# Nanobody recognition of a bacterial YCII-related protein

A loop histidine stands out on one face of the target, a bacterial YCII-related domain-containing protein. It shares the site with a short, glycine-rich strand, a proline-rich segment and a helix bearing both charged and nonpolar side chains.

Target sequence: MKHYLLSVQQPGDGTPLPPDQLEPITRDVKAVDEEMRAAGAWVFVGGLHPPSTATVVRPDGDELVITDGPYVEGKEHVGGLAILTAADLDEALEWGRKYARATRLPIEVRPFQEPGGHLD

Starting nanobody sequence: EVQLVESGGGVVQPGGSLRLSCAASGFSISDADLYWYRQAAGIERELIASITFYGSTEYVDSVKGRFTISRDNSENTMYLQMNSLRAEDTGLYYCAAYGYDPSPPYVYWGQGTLVTVSS

Here is the predicted structure of the unmutated complex.
């Protein structure tokens, strides 16, 4: 089994959907999560606070500089992620499809590097 | 049982002040991002103020400088201090809490408290 990162891409500055628009999304995400747990594919799932809560630590010569805000000031940002196990990319993409339907947002599926061993 | 309960609404004259409270029970607000919405008659609910779990705040232009959102994690309560109230501030005010546990995401919101600004 190999590990994959699924990340949810959110547009805008991190302003959330109104509660009545988000409630069906939360229900659908819960159903996918329960299915992943039942299949033994679940490793970790978490949502992120708005990008305004981010802090960047950068090297600057021999020092570190700390700045508030996200590293990338783009129109999209990562809002949440899942780490899962799958036999191959095709299986990981099936989970990606389920998450994309549940969140109504783009899901990036990226394989982990696994040199010499695997996480259990 | 999870609840958010708003209080502190009422009738006030233009230029007056009110302090709204949003008390949470059944969960901790410590890791939640918190929001105030308002809904005037015949208008969709609008976001007016937000406070992140770190305490960073944002406001819509129409309330900047007049409204202050704050949180007290030890009391499990969020507040909205409303000063220099105007007739257009009349509406039903809702609080909302957004977060994760750790999956799925959650959103909780209350029933609202009515604010009426009238001369």
């Amino acid at each position: 089994m190999k590990h994959y990162l699924l990340s949810v891409q959110q547009p805008g500055d991190g302003t959330p959907l109104p509660p009545d628009q988000l409630e069906p999304i939360t229900r659908d995400v819960k159903a996918v999560d329960e299915e992943m747990r039942a299949a033994g594919a679940w490793v970790f799932v978490g949502g992120l606070h708005p990008p305004s809560t981010a802090t960047v630590v950068r090297p600057d010569g021999d020092e570190l500089v700390i700045t508030d805000g996200p590293y990338v000031e783009g129109k999209e940002h990562v809002g949440g992620l899942a780490i899962l196990t799958a036999a191959d990319l095709d299986e990981a993409l099936e989970w990606g499809r389920k998450y994309a339907r549940a969140t109504r947002l783009p899901i990036e599926v990226r394989p982990f590097q696994e040199p010499g061993g695997h996480l259990d | 049982e999870v609840q958010l309960v708003e209080s502190g609404g009422g009738v006030v004259q233009p230029g007056g002040s009110l302090r709204l409270s949003c008390a949470a029970s059944g969960f901790s607000i410590s890791d939640a991002d918190l929001y105030w919405y308002r809904q005037a008659a015949g208008i969709e609910r609008e976001l007016i103020a937000s406070i992140t779990f770190y305490g960073s705040t944002e406001y819509v232009d129409s309330v900047k400088g007049r409204f202050t959102i704050s949180r007290d994690n030890s009391e499990n309560t969020m507040y909205l201090q409303m000063n220099s109230l105007r007739a257009e501030d009349t509406g039903l005010y809702y609080c909302a809490a957004y977060g994760y546990d750790p999956s799925p995401p959650y959103v909780y919101w209350g029933q609202g408290t009515l604010v009426t600004v009238s001369s």

All structures and effects on binding described here come from computation rather than experiment. Residues are numbered sequentially along each chain, not by an antibody scheme. Each step makes one edit to the best design so far.

## 1. Y54W

Binder Y54, in CDR2, rests against target T53. With tryptophan in its place, predicted affinity decreases. No reliable binding mode emerges, perhaps because the larger ring is hard to accommodate. Tyrosine stays.

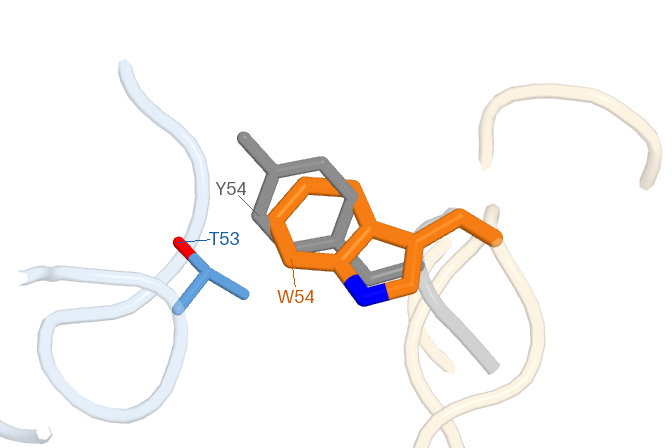
Y54W beside target T53, with the old side chain gray, the new one orange and target residues blue. Throughout, dashed lines are the polar contacts of just the one model drawn; only those that persist from model to model count as bonds in the text.

## 2. P102Y

Tyrosine replaces CDR3 P102, which grazes target V45. Predicted affinity is essentially unchanged, and proline stays. The new ring lies against target D33, a contact that apparently brings no net benefit.

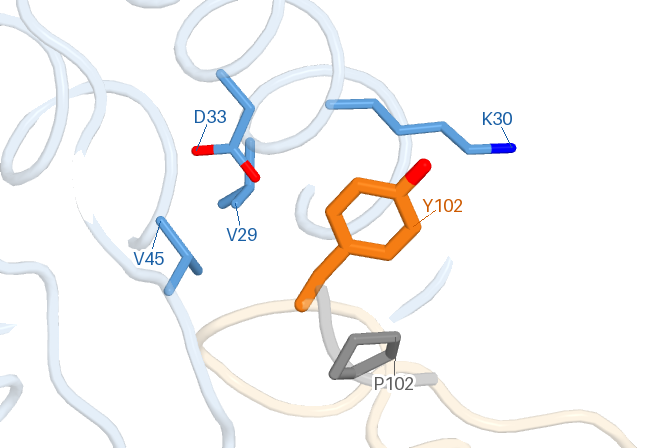
P102Y with target V29, K30, D33 and V45, the old binder overlaid on the new pose.

## 3. Y54F

Phenylalanine removes the hydroxyl from binder Y54, the neighbor of target T53. The edit is predicted to be neutral and is not kept. The ring still meets the threonine, suggesting that the hydroxyl contributes little.

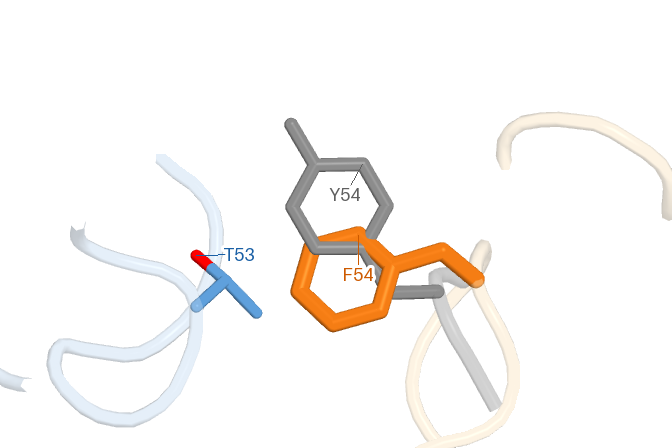
Y54F beside target T53.

## 4. S103D

CDR3 S103, which hydrogen-bonds to target D33, becomes aspartate. The result is a predicted loss, so serine remains. The variant cannot be placed with confidence, but repulsion between neighboring carboxylates is a plausible cause.

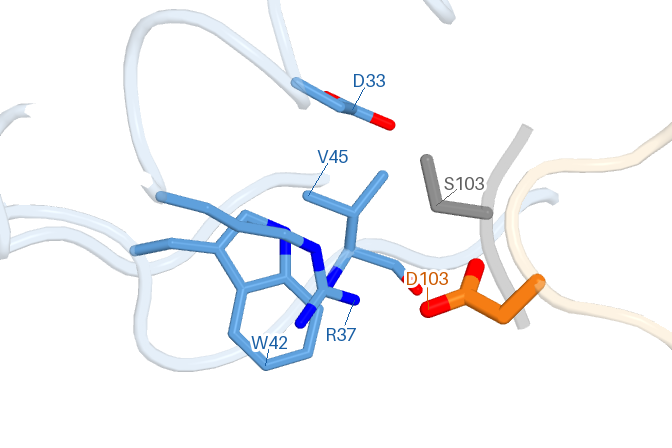
S103D with target D33, R37, W42 and V45.

## 5. F53M

CDR2 F53 lies against target H49 and T53. Methionine here is predicted to destabilize the complex greatly and is set aside. The binding geometry becomes uncertain. Although hydrophobic, a flexible chain probably cannot reproduce the ring's broad, flat surface.

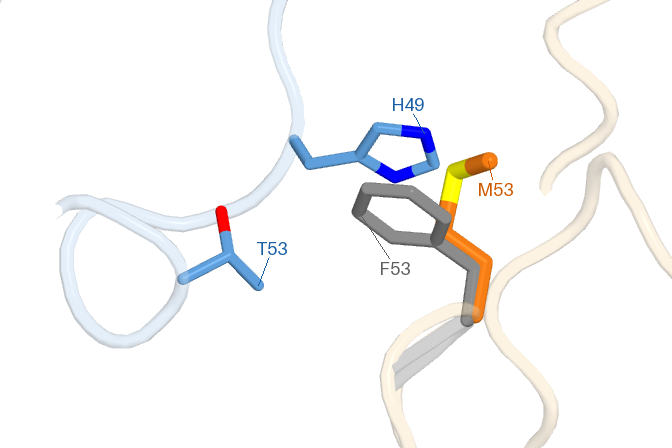
F53M with target H49 and T53, the variant overlaid on the earlier pose.

## 6. Y54D

Aspartate replaces binder Y54, exchanging the ring on target T53 for a short, charged group. Predicted affinity increases, making this the best design so far.

The aspartate only brushes the threonine, and a backbone hydrogen bond between binder D31 and target H49 disappears, so the contacts do not explain the gain. A small polar residue may simply suit this position better than an aromatic one.

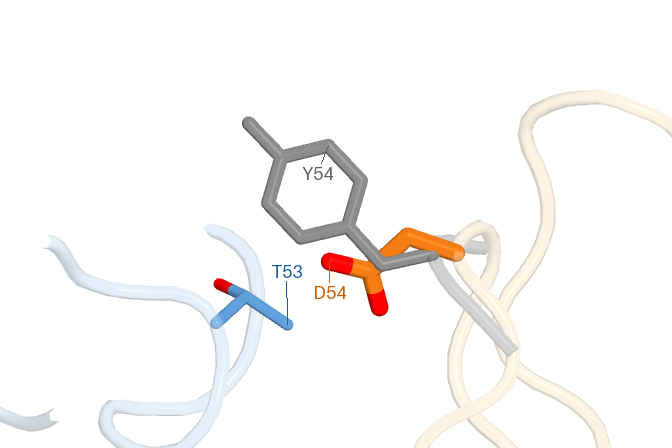
Y54D beside target T53.

## 7. Y98M

In the design carrying D54, CDR3 Y98 contacts target L22. Changing it to methionine brings a large predicted loss, and tyrosine is retained. No dependable pose results. The rigid ring may provide a fit that a nonpolar chain cannot match.

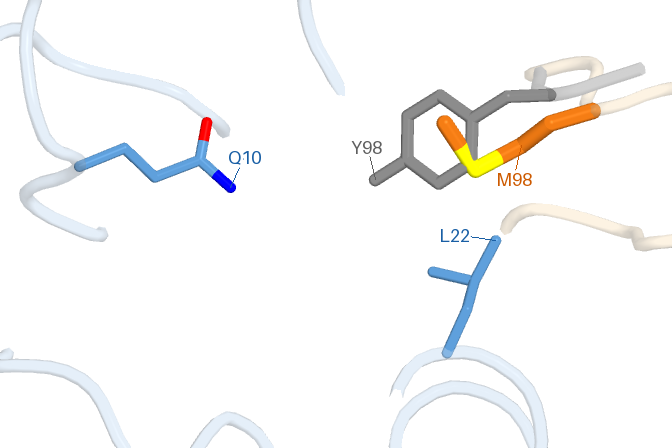
Y98M with target Q10 and L22.

## 8. F53T

Threonine replaces binder F53, whose ring meets target H49 and T53. Predicted affinity decreases sharply, and the edit is dropped. The bound arrangement is unresolved, but a short, branched side chain probably cannot span both target residues.

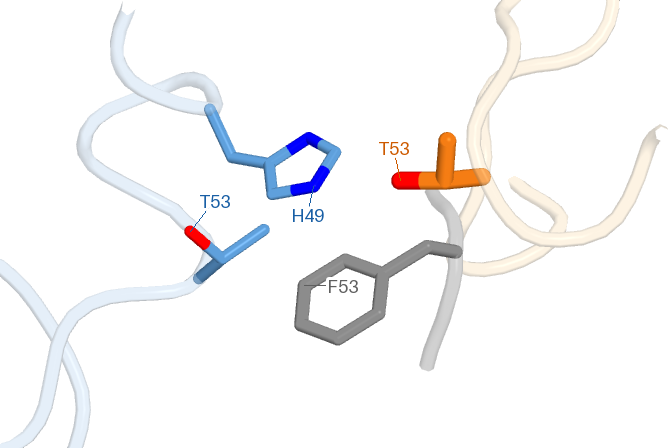
F53T with target H49 and T53.

## 9. V107Y

CDR3 V107 nestles among target P19, L22 and E23. Tyrosine here is expected to reduce affinity, so valine stays.

The binder shifts, leaving the new ring in glancing contact with target G14, P16 and L22. Binder Y98 loses target L22, while binder Y100 leaves target G46 and G47. The added bulk seems to displace neighboring contacts.

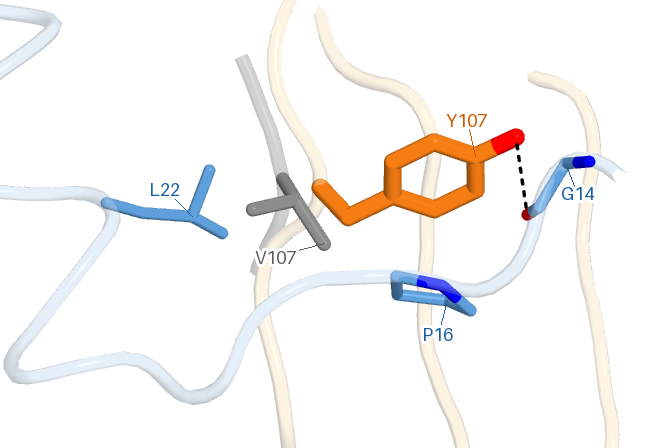
V107Y with target G14, P16 and L22, the old binder overlaid on the new pose.

## 10. P104G

CDR3 P104, which leans on target K30, becomes glycine. The edit is predicted to stabilize the complex and joins Y54D in the best design so far.

Glycine hardly reaches the lysine, but binder P105 gains a backbone hydrogen bond to it. Binder Y98 also picks up target P19, while framework L47 loses target T15. Releasing proline's backbone constraint may let the loop settle more favorably.

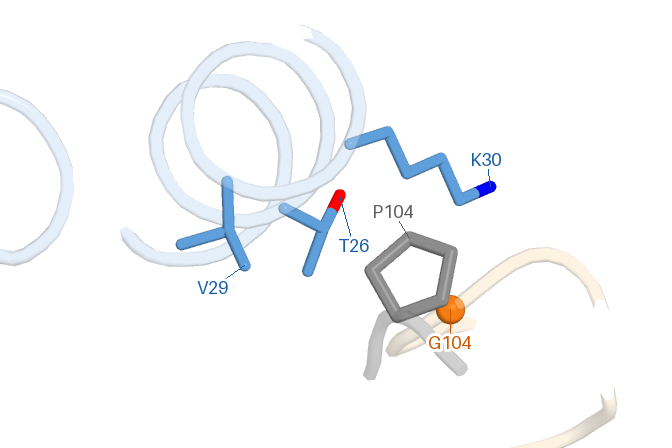
P104G with target T26, V29 and K30.

## 11. Y98D

Binder Y98 now contacts target P16, P19 and L22 and hydrogen-bonds to the backbone of target L17. With aspartate substituted, predicted affinity decreases, and the edit is discarded.

The short side chain only skims target L22, and framework W109 loses target E23. New contacts, including a hydrogen bond from framework Y37 to the target L17 backbone, apparently cannot make up for the missing ring.

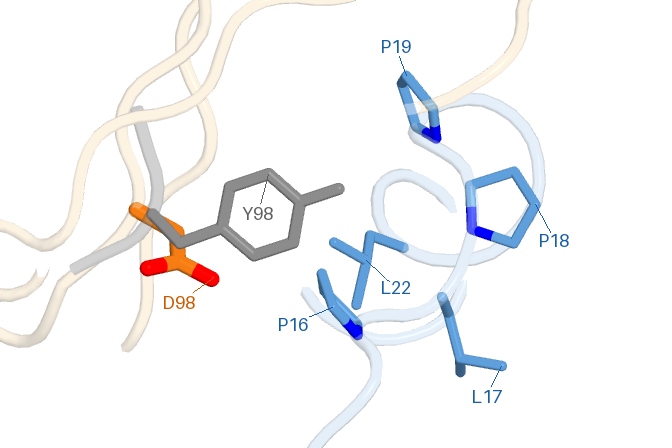
Y98D with target P16, L17, P18, P19 and L22.

## 12. F53N

Asparagine takes the place of binder F53, the ring against target H49 and T53. A large predicted loss follows, with no convincing pose, and phenylalanine stays. Alongside methionine and threonine, this result suggests a need for aromatic size and shape.

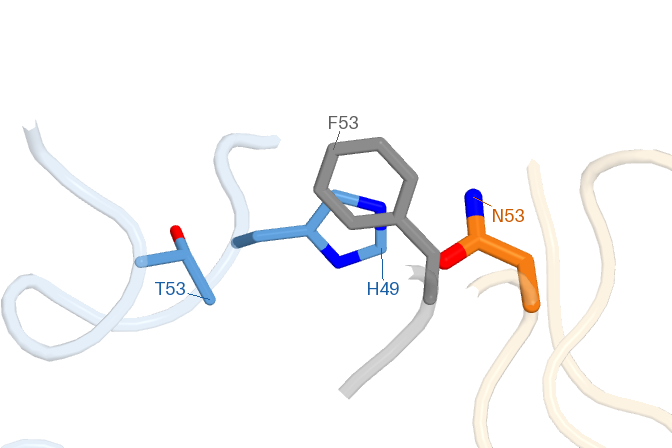
F53N with target H49 and T53.

## 13. D31L

CDR1 D31 makes only marginal contact with target H49. Leucine here is expected to reduce affinity severely and is not adopted. The variant has no well-defined placement, and direct contacts do not explain the loss. Aspartate might support the loop's shape or its hydration.

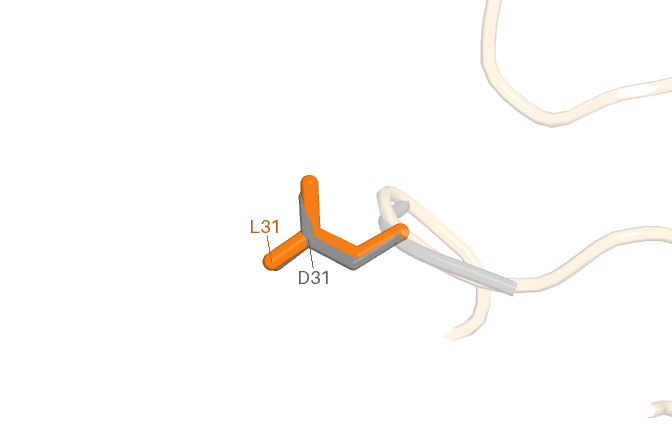
D31L, the variant overlaid on the earlier pose, with no target residue close enough to draw.

## 14. D33L

The binder's own D33, in CDR1, hydrogen-bonds to target H49 and fits against both H49 and P50. On its replacement by leucine, predicted affinity decreases steeply, so aspartate remains.

Leucine meets target P16 instead. Binder Y35 and Y37 gain hydrogen bonds, but binder T52 loses target T53 and binder Y98 loses target P16. The likely problem is that leucine's side chain offers the histidine no polar partner.

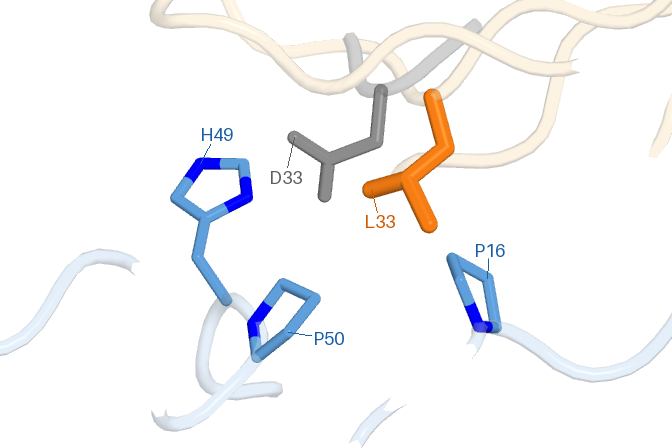
D33L with target P16, H49 and P50.

## 15. S103W

Binder S103, by now only lightly touching target K30, becomes tryptophan. This is predicted to destabilize the complex strongly, and serine is kept.

In a shifted pose, the indole contacts target V8, V29, V45, L81, A82 and Y99. Meanwhile, binder T52 loses target P50 and binder W109 loses target E23. Burying the large ring appears to compromise the wider fit.

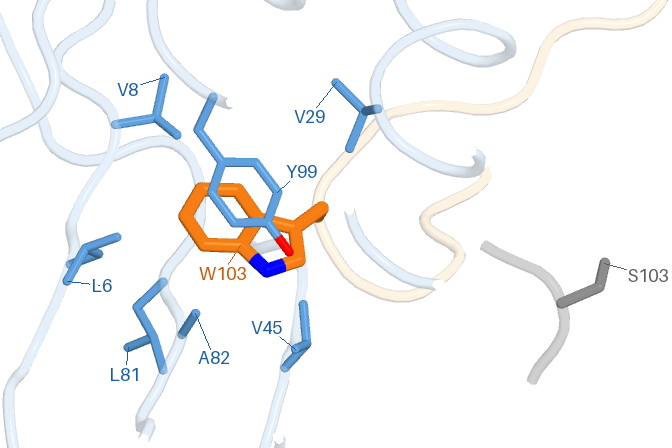
S103W with target L6, V8, V29, V45, L81, A82 and Y99, the old binder overlaid on the new pose.

## 16. T52V

CDR2 T52 sits against target P50 and T53. Similarly shaped valine leaves predicted affinity about level and is not carried forward. Both contacts survive, although binder D33 loses its packing with target P50. Shape seems to matter more here than the hydroxyl.

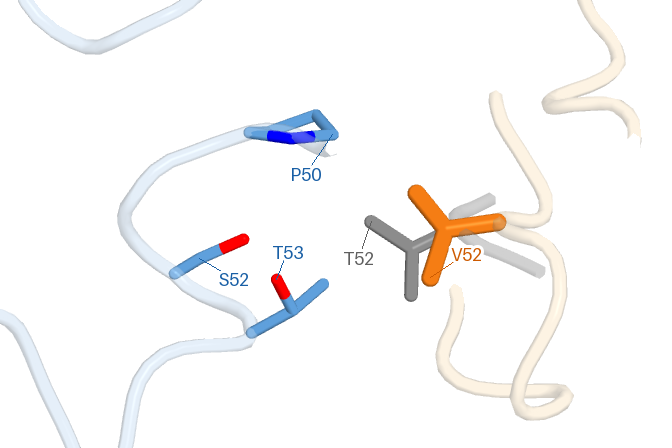
T52V with target P50, S52 and T53.

## 17. S56Y

Tyrosine replaces CDR2 S56, which just reaches target S52. No appreciable change in affinity is predicted, and serine stays. The ring makes fuller contact with that target residue, and binder P105 gains packing against target K30, but these additions seem to be worth little overall.

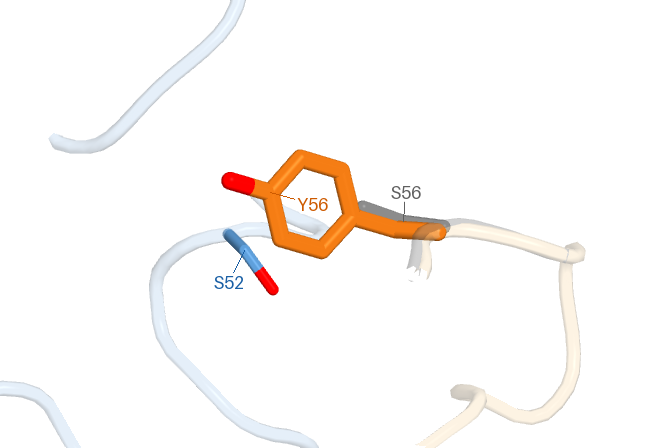
S56Y beside target S52.

## 18. D33M

Methionine replaces binder D33, the hydrogen-bond partner of target H49 and neighbor of target P50. The predicted loss is large, and the edit is rejected.

Like leucine, methionine turns to target P16, while binder Y35 and Y37 rearrange their contacts. The similar response to a branched and a flexible nonpolar chain points to the lost polar interaction with the histidine.

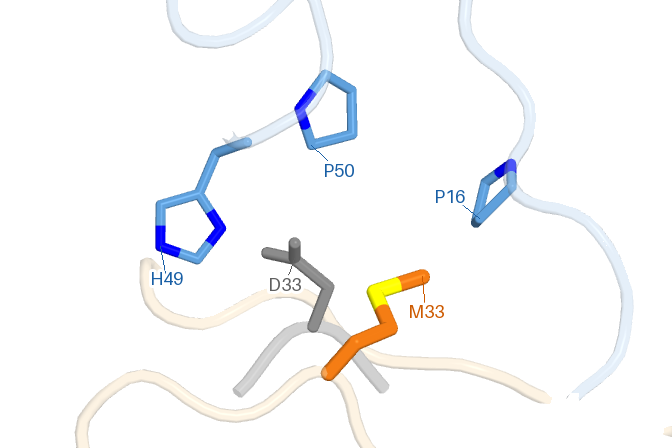
D33M with target P16, H49 and P50.

## The final design and what the target favors

The best design overall carries Y54D and P104G, which together give a large predicted gain over the start. Its interface is modelled with moderate confidence.

Final nanobody sequence: EVQLVESGGGVVQPGGSLRLSCAASGFSISDADLYWYRQAAGIERELIASITFDGSTEYVDSVKGRFTISRDNSENTMYLQMNSLRAEDTGLYYCAAYGYDPSGPYVYWGQGTLVTVSS

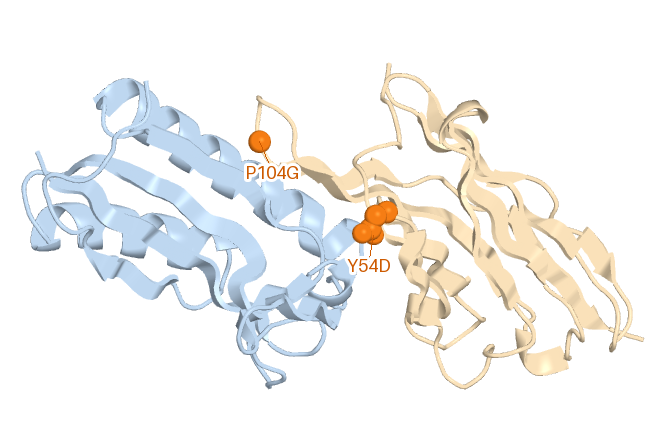
The whole final complex, with the target pale blue, the binder pale orange and the Y54D and P104G sites as orange spheres.

Around target H49, the predictions favor a polar partner paired with an aromatic surface: aspartate at binder position 33 and phenylalanine at 53. Nearby in the binder, position 54 does better with aspartate than with the rings tried, 31 prefers aspartate to leucine, and 52 accepts threonine or valine.

Along target P16 to E23, they favor tyrosine at binder position 98, which combines packing with a hydrogen bond to the target backbone, and compact valine at 107. Binder Y35, Y37 and W109 also cover this stretch, binder R45 forms a salt bridge with target D20, and binder Y100 lies on the target strand, though no edit tests these residues.

Facing the helix around target K30, the predictions favor small residues, with serine at binder position 103 and glycine at 104. They argue against acid or great bulk at 103, a large ring at 107, nonpolar replacements at 31 or 33, and removal of the rings at 53 or 98. Extra contact alone, as tyrosine supplies at binder position 56 or 102, is not expected to enhance affinity.